Designing a nanobody against DndE

The surface this nanobody covers is a patch of helices and loops on DndE, a DNA sulfur modification protein from Clostridia. It offers a proline and a tyrosine side by side, an aspartate, and several accessible backbone groups. All structures and binding effects here are model predictions, not experimental findings.

Target sequence, possibly a single domain: MEKSLELINTATNRFGLALTQTQMLALNERRVKALANTGRIEFGEGILQQLVIKFCASPYLDSHNYESTLAELQDIFYHFKSECHDSITDDGLLCAMATLFDGKAGGSTRYIADIDPREMKKLVREYE

Starting nanobody: EVQLVESGGGLVQAGGSLRLSCVASGIDLSYSSNAWYRQPPGNERDWVATIAGDHTKYADSVKGRFTVSRDNAKNTLYLQMNSLEPEDTATYYCWDQAKGIWGQGTLVTVSS

The two are predicted to dock like this:
Amino acid sequence: MEKSLELINTATNRFGLALTQTQMLALNERRVKALANTGRIEFGEGILQQLVIKFCASPYLDSHNYESTLAELQDIFYHFKSECHDSITDDGLLCAMATLFDGKAGGSTRYIADIDPREMKKLVREYE
Amino acid sequence: EVQLVESGGGLVQAGGSLRLSCVASGIDLSYSSNAWYRQPPGNERDWVATIAGDHTKYADSVKGRFTVSRDNAKNTLYLQMNSLEPEDTATYYCWDQAKGIWGQGTLVTVSS
């Protein structure tokens, strides 16, 4: 946990973003609940580092909304993995989500969450 | 064919200004996220600025001196660089998130 937190914050510091240990624990606790519905087996912090790397440069993220937005994006990721299973890759989904976030969604996680899983599958394939 | 082409680099004295352009073809920069990165000699590529919609974000090292902008009618990304310092010497690359592509880069040299 502490080494993972240090690694993540070292990568995000130049974007003005950092997580506290309490925030990291809360994100991980939320992830464990989301995983329970997916059938995935993950170790450590799962997708969190990859999620952070895809989103930290976004102008829609700042220190005020950082943790809450990450929490929502993490839930959205596992939602679509649950709906689409092996038909989409982790990286493909992260790319689609990040492009939507800065594009049509305009920083809205609700917009992304409301996308029909069949439509999301089509969007993910464009990033293959 | 999807392509990003940077231009506008060159030699400039410290304290000077330079404007970089990145012309996109085969993609529409509207509703995409675009960024400038730079690679100083002998170092890794480092993030400079991002623009998405009407929102911009800057690295601390360039805040207040550099401005990223986009002209969607010309499908062109810009970087206005003011108050240049020798530490700004680098090859500058534009990047498009939607297609995951980079330009070829344009060299900026700032002499003291």

Numbering runs sequentially along each chain, without an antibody scheme. At the outset, the binder's CDR2 lies against target Pro59 and Tyr60, while Ser33 in CDR1 hydrogen-bonds to target Asp102 and Gln97 in CDR3 rests on target Ala98 and Thr99. Framework residues Asp46 and Trp47 meet target Arg14 and Phe15. Each round changes the incumbent, meaning the best design so far.

Round 1. The H55Y variant is predicted to leave this binder much less able to bind the target. His55 in CDR2 packs against target Pro59 and Tyr60, but with tyrosine there the model finds no convincing pose. The larger ring may not fit.

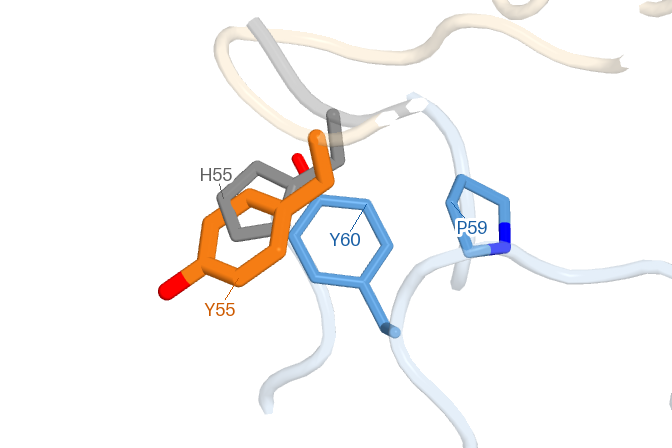
H55Y beside target Pro59 and Tyr60, with the old side chain gray, the new one orange and the target's residues blue. The close-ups each come from a single predicted structure, whose polar contacts are dashed; the text counts only contacts that most of the models share.

Round 2. Introduce T50R and what you get is a predicted improvement in binding. Thr50 in CDR2 touches target Pro59 and hydrogen-bonds to the backbone of target Ala57. Arginine gives up that bond, lies against both residues and forms a salt bridge with target Asp102. The new charge pair probably explains the gain, and the change carries forward.

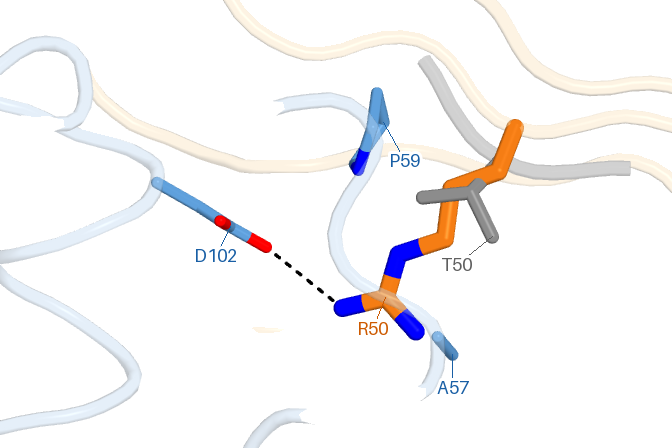
T50R with target Ala57, Pro59 and Asp102.

Round 3. On the matter of A52Y, predicted binding suffers badly. Ala52 in CDR2 nestles among target Pro59, Tyr60 and Asp102, and the variant has no reliable pose. A site that surrounds a methyl group likely has no room for a phenol ring.

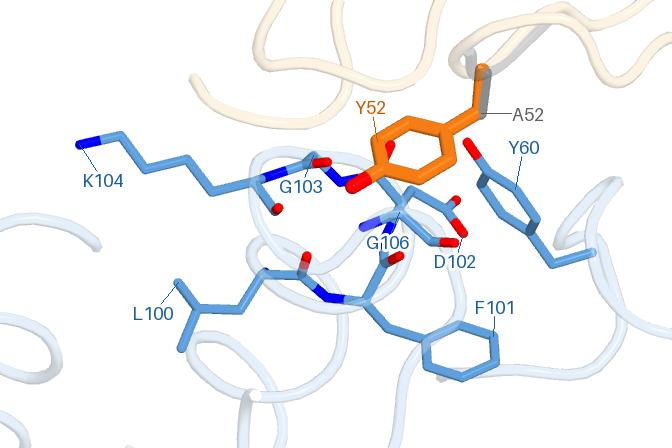
A52Y laid onto the earlier design's pose, near target Tyr60, Asp102 and neighboring residues.

Round 4. In the calculations, Y31I is predicted to leave binding about unchanged. Tyrosine and isoleucine at this CDR1 position both merely graze target Gly103 and Lys104, so there seems little to gain or lose. The incumbent keeps Tyr31.

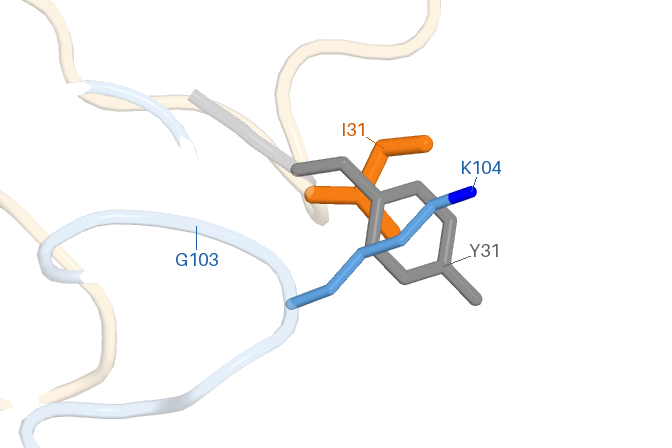
Y31I near target Gly103 and Lys104.

Round 5. Per the model, binding after H55Y, now tried with Arg50 present, moves sharply downward. Histidine's packing on target Pro59 and Tyr60 again gives way to an uncertain pose, so the added salt bridge does not rescue it.

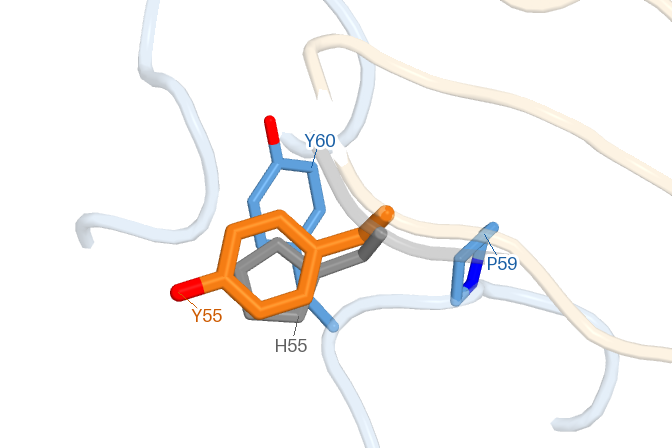
H55Y with target Pro59 and Tyr60.

Round 6. The H55F variant is expected to be far less able to bind. It too lacks a dependable pose. Phenylalanine has no hydroxyl, so the trouble against target Pro59 and Tyr60 is more plausibly the larger ring or the loss of histidine's polar nitrogens.

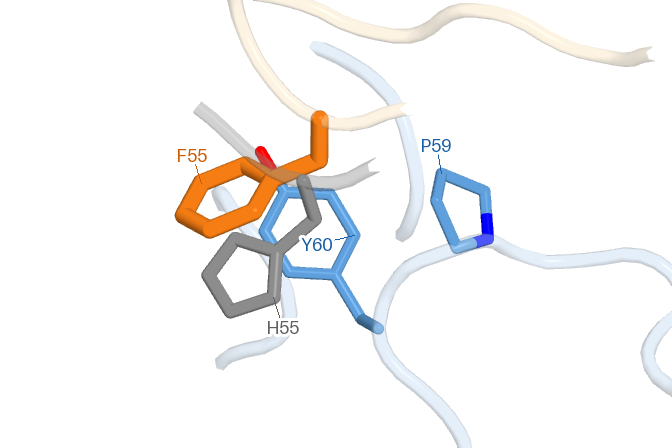
H55F with target Pro59 and Tyr60.

Round 7. Introduce G53N and you get a large improvement in modelled binding. Gly53 in CDR2 only brushes target Tyr60, whereas asparagine hydrogen-bonds to it and to the backbone of target Asp102 and Gly103. A short amide, able to both donate and accept, seems well suited to bridging these groups. Binder Ser32 and Gln97 also gain hydrogen bonds, to the backbone of target Thr99 and Ala98 respectively. This becomes the incumbent.

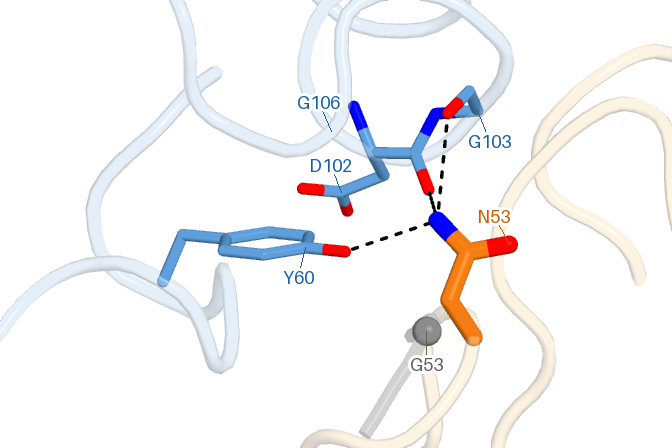
G53N among target Tyr60, Asp102, Gly103 and Gly106.

Round 8. With I51F, computed binding suffers heavily. Ile51 in CDR2 hardly reaches target Pro59, and phenylalanine makes no lasting contact. Binder Lys57 picks up target Phe15, while binder Ser32 loses target Thr99. The direct contacts don't explain so large a drop, though the ring may disturb the loop.

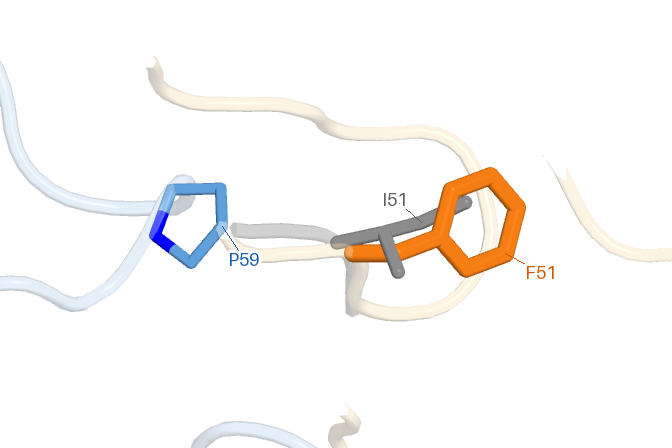
I51F near target Pro59.

Round 9. R50H and A98Y together are predicted to weaken binding. His50 still touches target Pro59 but loses target Ala57 and the salt bridge to Asp102. At binder position 98 in CDR3, tyrosine turns a glancing contact into packing on target Thr99 and Tyr127, plus a hydrogen bond to Glu126. Binder Ser32 again loses target Thr99. The missing salt bridge may outweigh the gains, but neither change is tested alone.

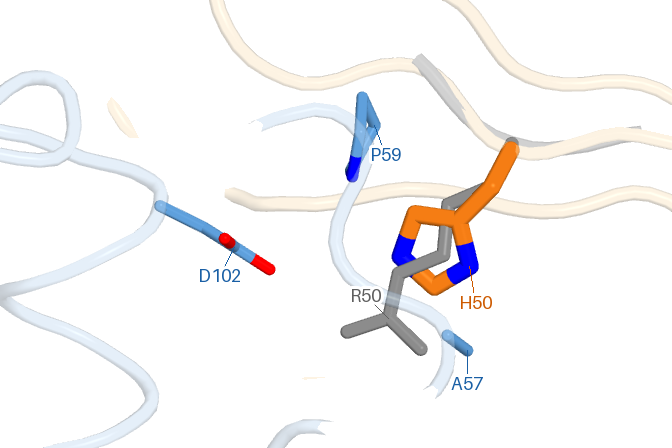
R50H with target Ala57, Pro59 and Asp102.

Round 10. Per the model, binding after S33D falls far below the incumbent's. Ser33 packs against target Asp102 and hydrogen-bonds to it, while the variant finds no settled pose. Repulsion between neighboring carboxylates is the likely cause.

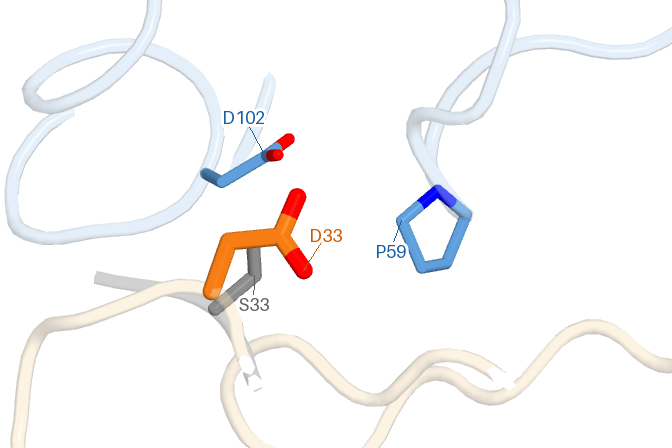
S33D with target Pro59 and Asp102.

Round 11. The variant carrying R50Y and K57E is predicted to be much less able to bind, and its pose is uncertain. Tyrosine cannot replace Arg50's salt bridge. Lys57 in CDR2 hydrogen-bonds to the backbone of target Cys56, Ser58 and Leu61, presumably at the carbonyl oxygens, to which glutamate cannot donate. Either change could be responsible.

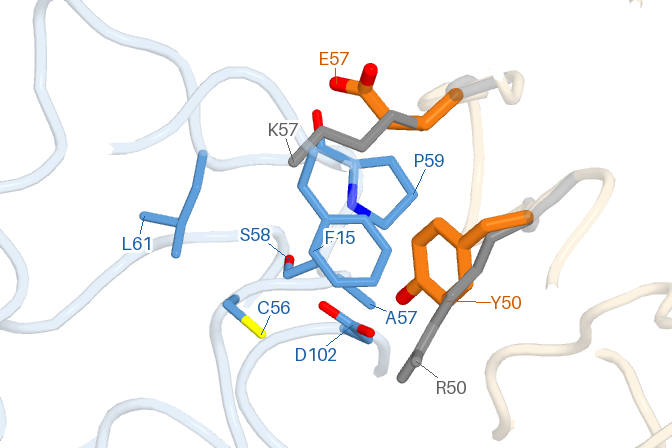
R50Y and K57E laid onto the earlier design's pose, with target Cys56 through Pro59, Leu61 and Asp102.

Round 12. Introduce H55W and the result is a steep decline in predicted binding. The model cannot place the variant with confidence. Tryptophan has a ring NH yet fails like tyrosine and phenylalanine, suggesting that size matters against target Pro59 and Tyr60.

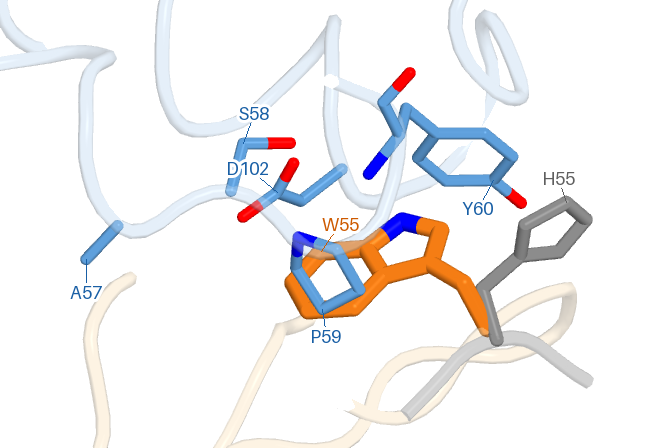
H55W laid onto the earlier design's pose, near target Ala57 through Tyr60 and Asp102.

Round 13. As for Q97V, modelled binding suffers greatly. Gln97 hydrogen-bonds to the backbone of target Ala98, and no credible pose emerges with valine. The short, branched side chain probably lacks both the reach and the polarity for this spot.

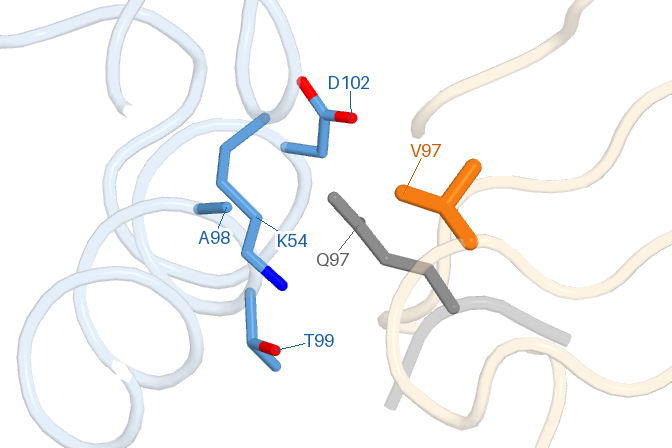
Q97V with target Lys54, Ala98, Thr99 and Asp102.

Round 14. S32Y with K57R is predicted to weaken binding severely. Ser32 in CDR1 sits against target Thr99, Lys57 holds the backbone around target Ser58, and the variant has no trustworthy pose. Tyrosine may be too bulky, or arginine may not fit where lysine's compact tip does. This round cannot separate the two.

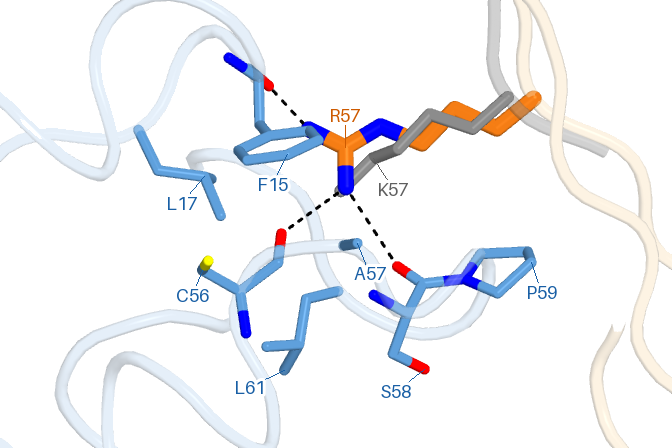
K57R near target Phe15, Cys56 through Pro59, and Leu61.

Round 15. Per the model, binding after S32M moves well downward. Serine's packing and hydrogen bond at target Thr99 disappear, and methionine finds no steady partner, although binder Tyr31 now leans on target Lys104. The longer side chain probably cannot be accommodated there.

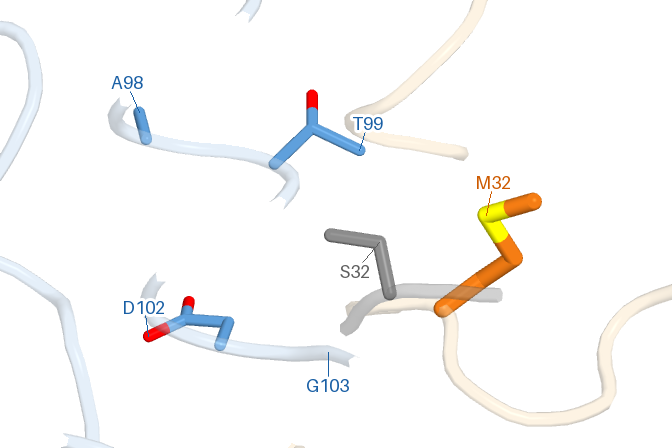
S32M with target Ala98, Thr99, Asp102 and Gly103.

Round 16. The variant with Y31I and S32G is predicted to be better able to bind. Gly32 gives up serine's hydrogen bond and only skims target Thr99, Asp102 and Gly103. Ile31 now packs on target Tyr127, which Tyr31 does not, and binder Gln97 gains packing on target Thr99. Since Y31I alone is neutral on an earlier incumbent, glycine may let the loop shift so that isoleucine reaches the ring, but S32G is never tested alone. Both changes are kept.

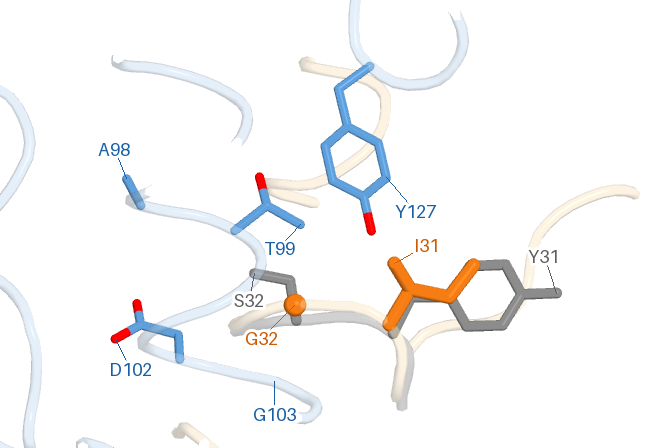
Y31I and S32G with target Ala98, Thr99, Asp102, Gly103 and Tyr127.

The best design overall carries Y31I, S32G, T50R and G53N. It has a confidently modelled interface and is predicted to bind far better than the starting nanobody.

Final sequence: EVQLVESGGGLVQAGGSLRLSCVASGIDLSIGSNAWYRQPPGNERDWVARIANDHTKYADSVKGRFTVSRDNAKNTLYLQMNSLEPEDTATYYCWDQAKGIWGQGTLVTVSS

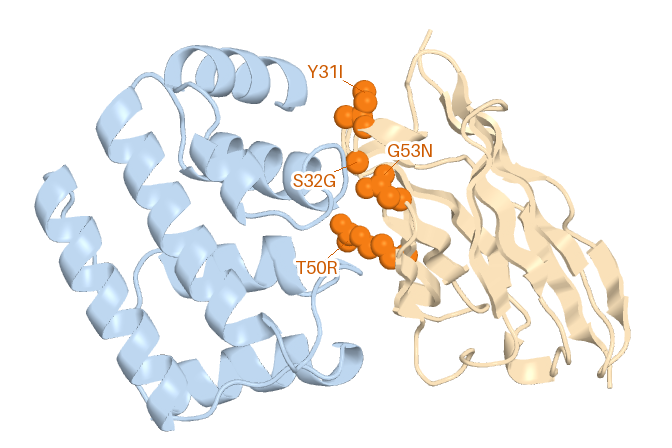
The final complex, with the target pale blue, the binder pale orange and side chains that differ from the start as orange spheres.

So what does this target want? The predictions favor surrounding its Asp102 with complementary groups: a long positive side chain at binder position 50, a small hydroxyl at 33, and an amide at 53 that ties the nearby backbone to target Tyr60. Against target Pro59 and Tyr60, they favor the compact Ala52 and His55. Binder Lys57 and Gln97 supply hydrogen bonds to the target's backbone, while the untested Asp46 and Trp47 cover target Arg14 and Phe15. In CDR1, the preferred pairing is glycine at 32 with a hydrophobic isoleucine at 31 against target Tyr127.

The predictions argue against larger aromatics at binder positions 51, 52 and 55, bulk at 32, a negative charge at 33 and valine at 97. Replacing Arg50 or Lys57 also looks risky, though that evidence comes only from paired changes.